A glutamate on a loop of the target, a DUF6968 domain-containing protein, was the only acidic residue in a site otherwise rich in nonpolar side chains. The binder was a nanobody. Every structure and outcome described here was a prediction, unsupported by any measurement of affinity.

Target sequence: MAVGQLNQNWIAQRTLLAMDADGREFALTFGVGAPYETGTGECACAVLLDGLERAPHVLFGVDTWQALQLGVQFAIHMLQGFVAQGGQLLWPQEREPMAISELIPAMLPPLAR

Starting nanobody: EVQLVESGGGLVQTGGSLRLSCTASGSISNFNSIGWYRQVPGTQYELVAGIYFGDNIHYEDSVKGRFTISRDNAKNTLYLQMNSLKPEDTGMYYCAGQTFTQPPRSWGQGTQVTVSS

Here is the predicted structure of the unmutated complex.
Amino acid sequence: MAVGQLNQNWIAQRTLLAMDADGREFALTFGVGAPYETGTGECACAVLLDGLERAPHVLFGVDTWQALQLGVQFAIHMLQGFVAQGGQLLWPQEREPMAISELIPAMLPPLAR
Amino acid sequence: EVQLVESGGGLVQTGGSLRLSCTASGSISNFNSIGWYRQVPGTQYELVAGIYFGDNIHYEDSVKGRFTISRDNAKNTLYLQMNSLKPEDTGMYYCAGQTFTQPPRSWGQGTQVTVSS
């Protein structure tokens, strides 16, 4: 079966240890590629979820900024779904539980106007 | 597994108007992108107009000012109002969209638009 022909140059990624609800452990790598303009007039960002999905996904946005934001949000969304279904994410070396909130900083307060 | 069904295509004279509809089997508000694409057989499809996250709208340059995309969330329907139609607008028009729960884009079966000179 032919594998998808997405751009495979990931610009950011992280590997965690994952444990599913049945106790199976596996390496989970998530990341994003550089957002790009498609040949159809849209903007896109490839998302890696090795361990949860068989192949990368592509998220679409109105520009490359939004495509990247949606790509990152989709990766976080998929990790949240894994945890909600009884999965656990661990730091690989320490095997300490990792909360999803450790993956994305909280919104900073507004600056003075 | 959201299904998209297009309607409203047909034969129209140059200068005429058509309104395409795309009805979703699920909530259309869940799409982070949804839009209209067109293709002449044997060619690559192209985006005509799309609604992206945050109600950001993009139009292909050749349809700006003539086409208007909109949606009605209560009816789970996406629309394309096509005015001042030209023969080069002829093609198969598809509704397609993406949600976080189904990242591979879901496509309708298409509706034919034919603009006679």

Numbering runs sequentially along each chain, not by an antibody scheme. In the starting model the glutamate, target Glu42, formed a salt bridge with binder Arg105 and accepted hydrogen bonds from binder Tyr37 and Tyr52. The nanobody's framework rested against the same loop at Thr40, CDR2 reached toward target Val62 and Gln66, and CDR3 covered a strand (His57 to Phe60) and the helical surface beside it. Each candidate was made from the incumbent, the best design so far, and compared with it.

## Candidate 1: R105I

R105I, in CDR3, underperformed badly in silico. Arg105 had paired with target Glu42 while lying against target Phe60, and the variant could not be placed reliably. Isoleucine offers a nonpolar surface but has neither charge nor comparable reach, so loss of the salt bridge was a likely cause.

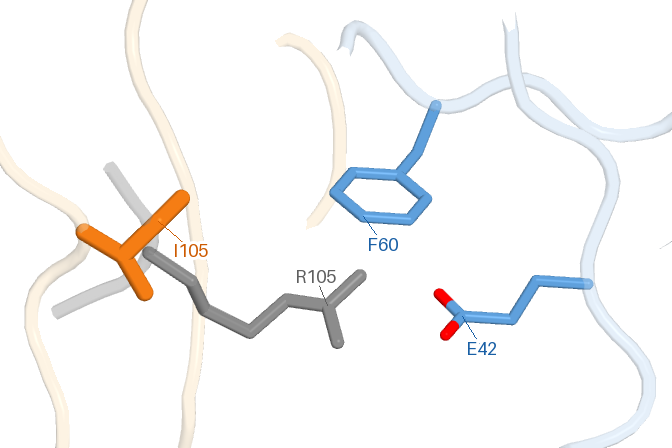
R105I overlaid on the incumbent's pose near target Glu42 and Phe60, with the old side chain gray, the new one orange and target residues blue. Dashes in these pictures mark polar contacts in a single prediction; some don't hold up in repeat predictions, and the text doesn't count them.

## Candidate 2: Y52L

With Y52L, in CDR2, predicted binding was much weaker. The tyrosine had donated a hydrogen bond to target Glu42 and covered Gly61 and Val62; with leucine, no dependable complex emerged. Glycine leaves the backbone open to a flat ring, which a branched aliphatic group probably replaced poorly.

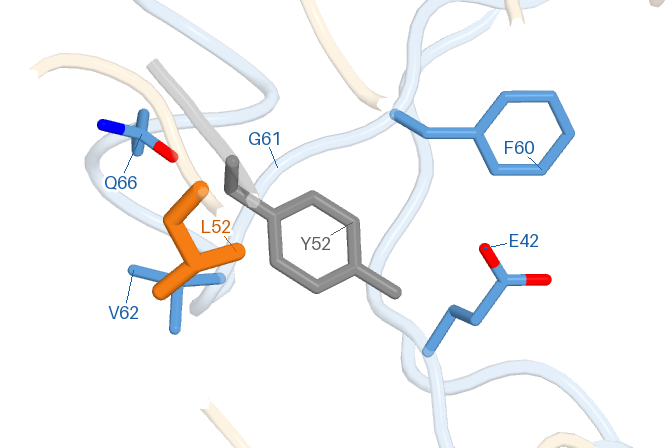
Y52L overlaid on the incumbent's pose near target Glu42, Gly61 and Val62.

## Candidate 3: P104L

P104L came out about level in the prediction and was not kept. The CDR3 proline had touched target His57, whereas leucine found no lasting partner. The backbone hydrogen bond between binder Leu47 and target Thr40 also disappeared, suggesting that neither contact was decisive.

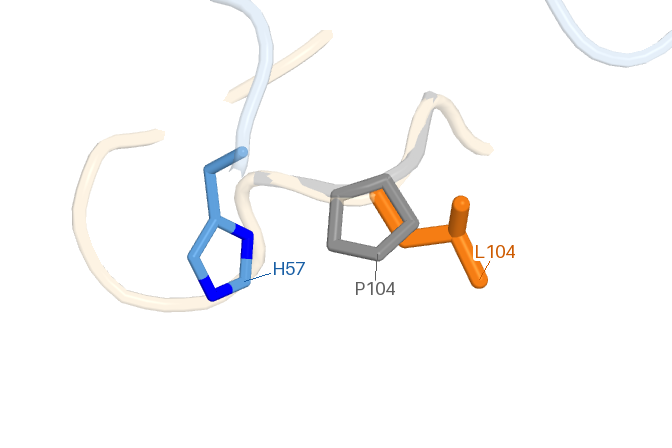
P104L beside target His57.

## Candidate 4: S33D+N56T

S33D+N56T fell far behind in the prediction, leaving the binding mode uncertain. Ser33 in CDR1 had grazed target Phe60, and Asn56 in CDR2 had leaned on target Val62. A carboxylate beside a phenyl ring may have been costly to strip of water, but neither edit was tested alone.

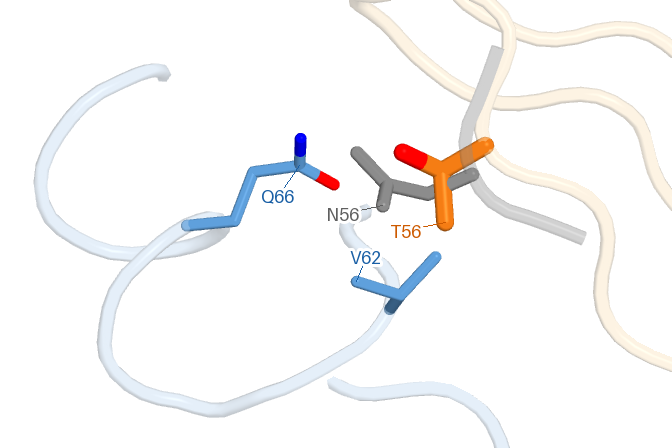
N56T with target Val62 and Gln66.

## Candidate 5: R105V

Predicted binding was far weaker for R105V. Arginine's contacts with target Glu42 and Phe60 gave way to an unresolved interface. Valine is uncharged and even shorter than isoleucine, and presumably left the glutamate without its counter-charge.

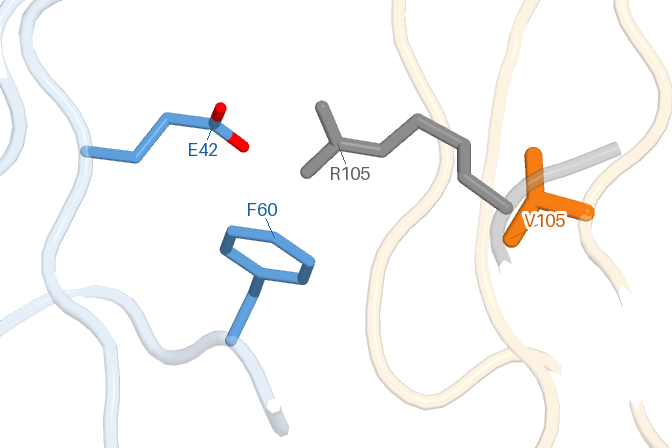
R105V overlaid on the incumbent's pose near target Glu42 and Phe60.

## Candidate 6: R105K

R105K underperformed by a wide margin in silico. Although lysine preserved the positive charge, the model found no convincing arrangement. Arginine's planar guanidinium can engage both oxygens of a carboxylate and lie against a ring, so target Glu42 and Phe60 appeared to select for shape as well as charge.

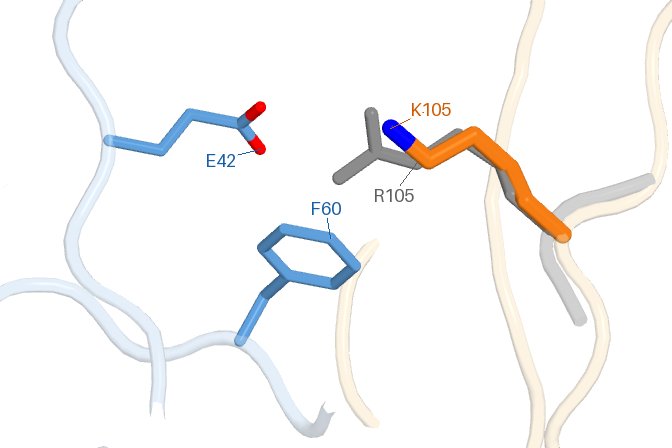
R105K superposed on the incumbent's pose beside target Glu42 and Phe60.

## Candidate 7: R105Q

The prediction put R105Q far behind the incumbent, with no trustworthy placement. Glutamine has a planar end that donates hydrogen bonds, but it is neutral and shorter than arginine. Hydrogen-bonding ability alone seemed unable to replace the salt bridge to target Glu42 and the contact with Phe60.

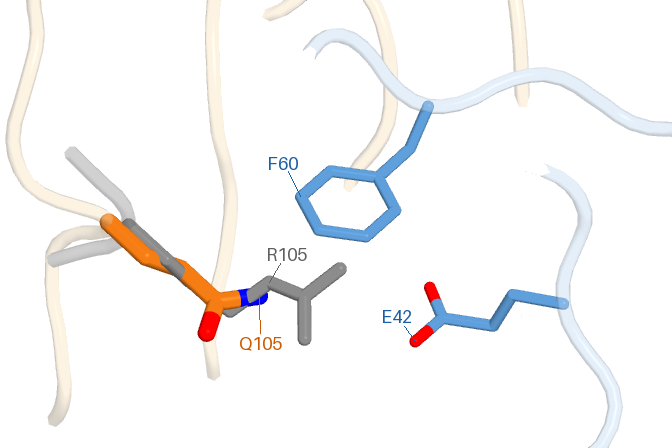
R105Q overlaid on the incumbent's pose with target Glu42 and Phe60.

## Candidate 8: N32D+F53M+F100D

N32D+F53M+F100D greatly underperformed in silico and yielded no reliable complex. Phe100 in CDR3 had nestled among target Leu59, Leu70, Gln73, Phe74 and His77. Phe53 in CDR2 had touched target Leu70 and made a backbone hydrogen bond to Gln66, while Asn32 in CDR1 only skimmed the surface. Putting a charge in Phe100's largely hydrophobic seat was a plausible cause, though not an isolated one.

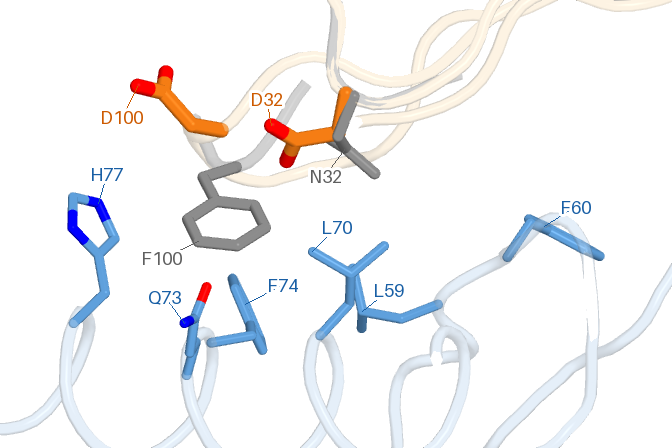
F100D and N32D overlaid on the incumbent's pose among target Leu59, Phe60, Leu70, Gln73, Phe74 and His77.

## Candidate 9: N56V+F100I+R105I

For N56V+F100I+R105I, predicted binding was much weaker and the pose doubtful. The edits replaced the binder's contact with target Val62 at position 56, its ring against the helical surface and its salt bridge to Glu42. Since R105I had been severely damaging alone, little could be inferred about its companions.

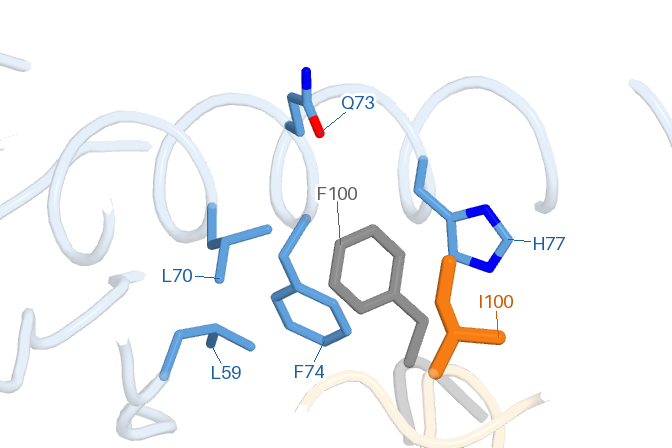
F100I overlaid on the incumbent's pose among target Leu59, Leu70, Gln73, Phe74 and His77.

## Candidate 10: H58K

H58K outperformed the starting design in silico and became the incumbent. The CDR2 histidine had only brushed target Gly41 and Val62, whereas lysine hydrogen-bonded to the Gly41 backbone. Its longer, flexible chain probably brought a donor within reach of the carbonyl. The gain came despite the loss of binder Tyr52's hydrogen bond to target Glu42.

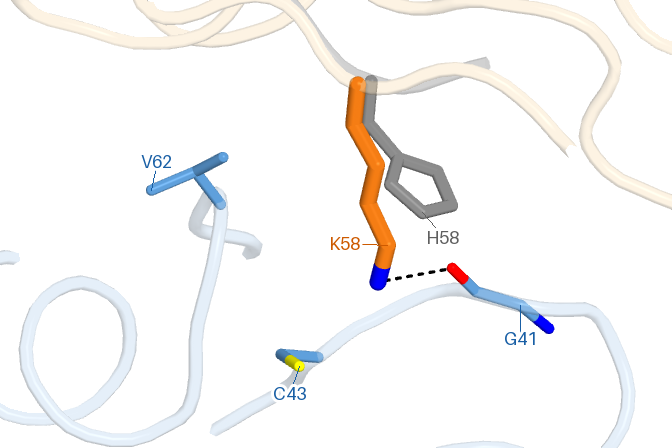
H58K with target Gly41, Cys43 and Val62.

## Candidate 11: Y52N+P103V+R105Y

Y52N+P103V+R105Y came out far behind the new incumbent in the prediction, without a settled pose. Tyr52 had covered target Gly61 and Val62, Pro103 in CDR3 had fitted against target His57 and Phe74, and Arg105 had held Glu42. Earlier single edits made positions 52 and 105 the likely culprits; the proline's share remained unknown.

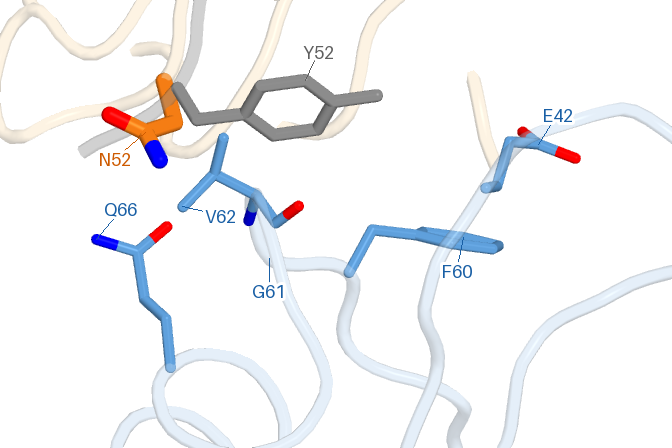
Y52N superposed on the incumbent's pose near target Glu42, Gly61 and Val62.

## Candidate 12: S33N+F53Y+N56I

Predicted binding was stronger with S33N+F53Y+N56I, and all three edits joined H58K in the incumbent. Their own contacts changed little: Asn33 grazed target Phe60, Tyr53 kept the backbone hydrogen bond to Gln66 and the contact with Leu70, and Ile56 rested on Val62.

Nearby, binder Tyr52 regained its bond to target Glu42, and Lys58 settled against target Val62 and hydrogen-bonded to its backbone. Isoleucine may have suited that valine better than asparagine did, but no single edit could be credited.

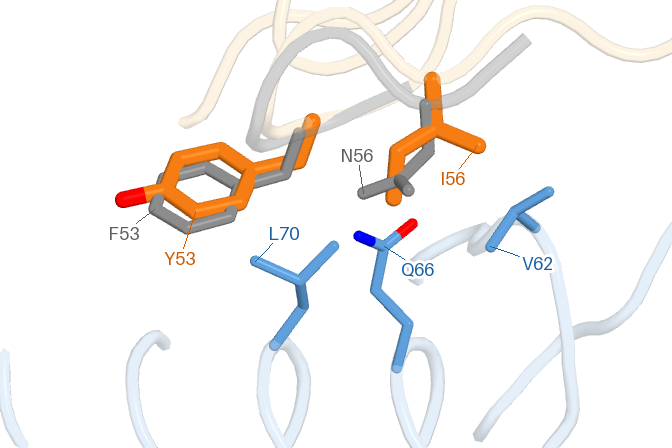
F53Y and N56I with target Val62, Gln66 and Leu70.

## Candidate 13: Q98W

Q98W, in CDR3, underperformed severely in silico. Glutamine had hydrogen-bonded to the backbone of target Val58 and Phe60 while lying against Leu59; the variant had no well-defined placement. An amide can both donate and accept at a strand edge, whereas tryptophan lacks the acceptor and was probably too bulky.

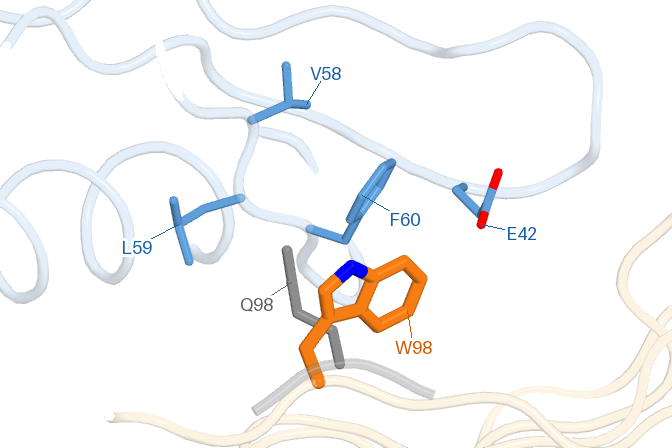
Q98W with target Glu42, Val58, Leu59 and Phe60.

## Candidate 14: Y52N+I56Q+R105K

The prediction left Y52N+I56Q+R105K far behind, with no credible pose. Polar amides replaced the binder's ring over target Gly61 and its isoleucine on Val62, and lysine replaced the arginine at Glu42. R105K had already caused a large loss alone and may have sufficed here.

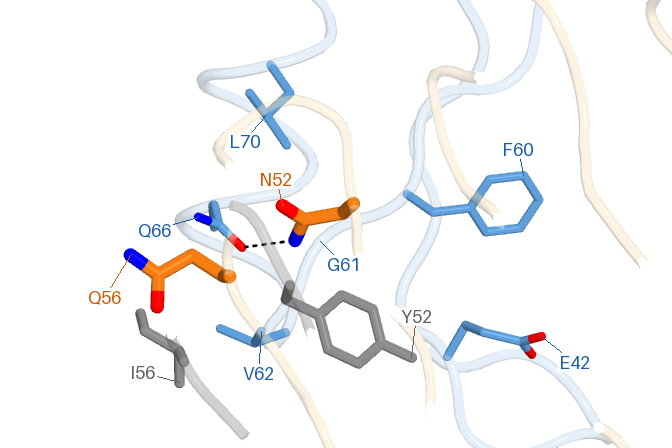
Y52N and I56Q with target Glu42, Gly61, Val62 and Gln66.

## Candidate 15: N33D+F100E

N33D+F100E made predicted binding much weaker and the complex uncertain. One carboxylate replaced the amide near target Phe60, and another replaced the ring against target Leu59, Leu70 and Phe74. As in candidates 4 and 8, acids seemed ill matched to this nonpolar surface, although the edits could not be separated.

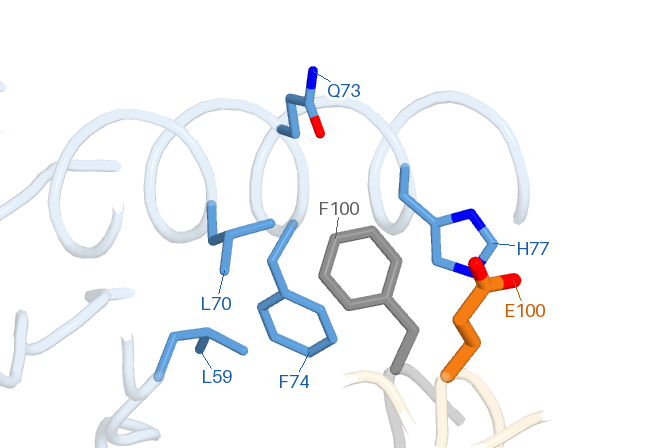
F100E overlaid on the incumbent's pose among target Leu59, Leu70, Gln73, Phe74 and His77.

## Candidate 16: R105N

R105N heavily underperformed the incumbent in silico. Asparagine made only glancing contact with target Phe60 and no salt bridge to Glu42, which also lost its hydrogen bond from binder Tyr52. The short, neutral side chain apparently could not span the space that arginine had filled.

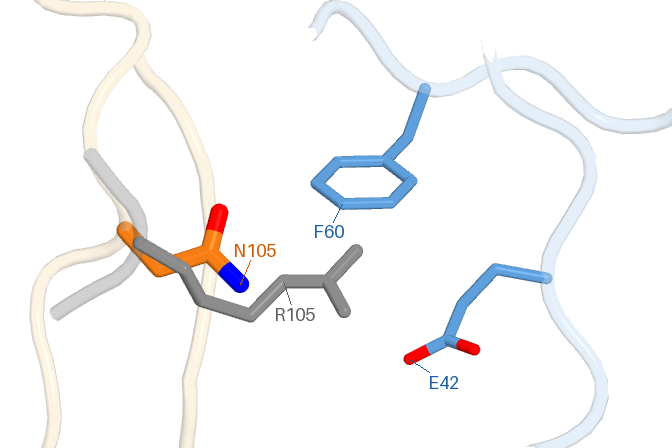
R105N with target Glu42 and Phe60.

## Candidate 17: Y52F+T99S

Y52F+T99S came out ahead in the prediction and was kept. Phe52 gave up the hydrogen bond to target Glu42 but lay against that residue, Gly61 and Val62. Position 99 in CDR3 had no persistent target contact before or after, and binder Lys58 lost its bond to the Val62 backbone. The hydroxyl thus appeared dispensable, but the contacts did not explain the gain, and neither edit was isolated.

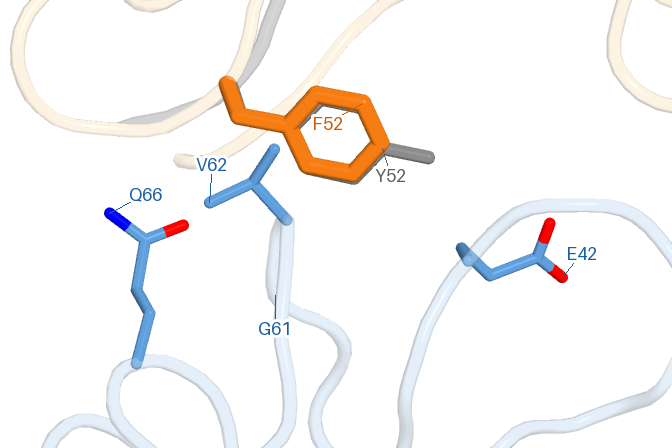
Y52F with target Glu42, Gly61, Val62 and Gln66.

## What the predictions favored

Candidate 17 was the best design, carrying S33N+Y52F+F53Y+N56I+H58K+T99S, and its predicted binding was far stronger than that of the start.

Final nanobody: EVQLVESGGGLVQTGGSLRLSCTASGSISNFNNIGWYRQVPGTQYELVAGIFYGDIIKYEDSVKGRFTISRDNAKNTLYLQMNSLKPEDTGMYYCAGQSFTQPPRSWGQGTQVTVSS

Its interface was modelled with confidence, and included a hydrogen bond from binder Asn33 to the backbone of target Phe60.

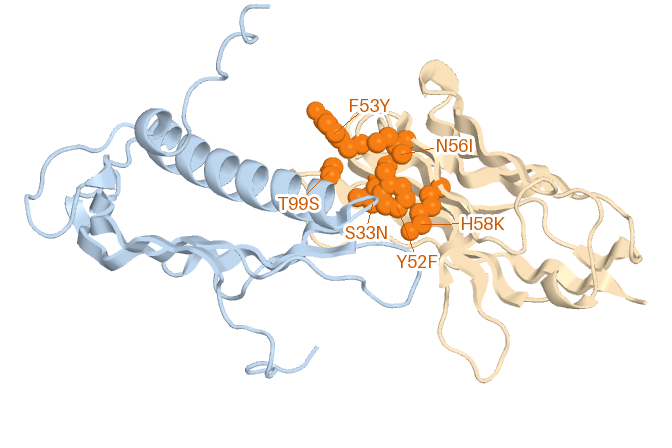
The final complex, with the target pale blue, the binder pale orange and side chains that differ from the start as orange spheres.

The predictions most clearly favored arginine at binder position 105, spanning target Glu42 and Phe60; even lysine was no substitute. They also favored an aromatic ring at 52 over target Gly61 and Val62, and glutamine over tryptophan at 98, along the strand backbone. Phe100 against the helical surface appeared important, though it was only changed alongside other residues. Framework Tyr37, Tyr45 and Leu47 met the target loop but were never varied.

Around this core, the predictions preferred lysine at 58, reaching the target Gly41 backbone, and Asn33, Tyr53 and Ile56 as a group, while position 104 tolerated leucine. They argued against replacing Arg105, removing the ring at 52 or crowding position 98 and, less directly, against placing acidic side chains at 33 or 100, facing the target's nonpolar surface.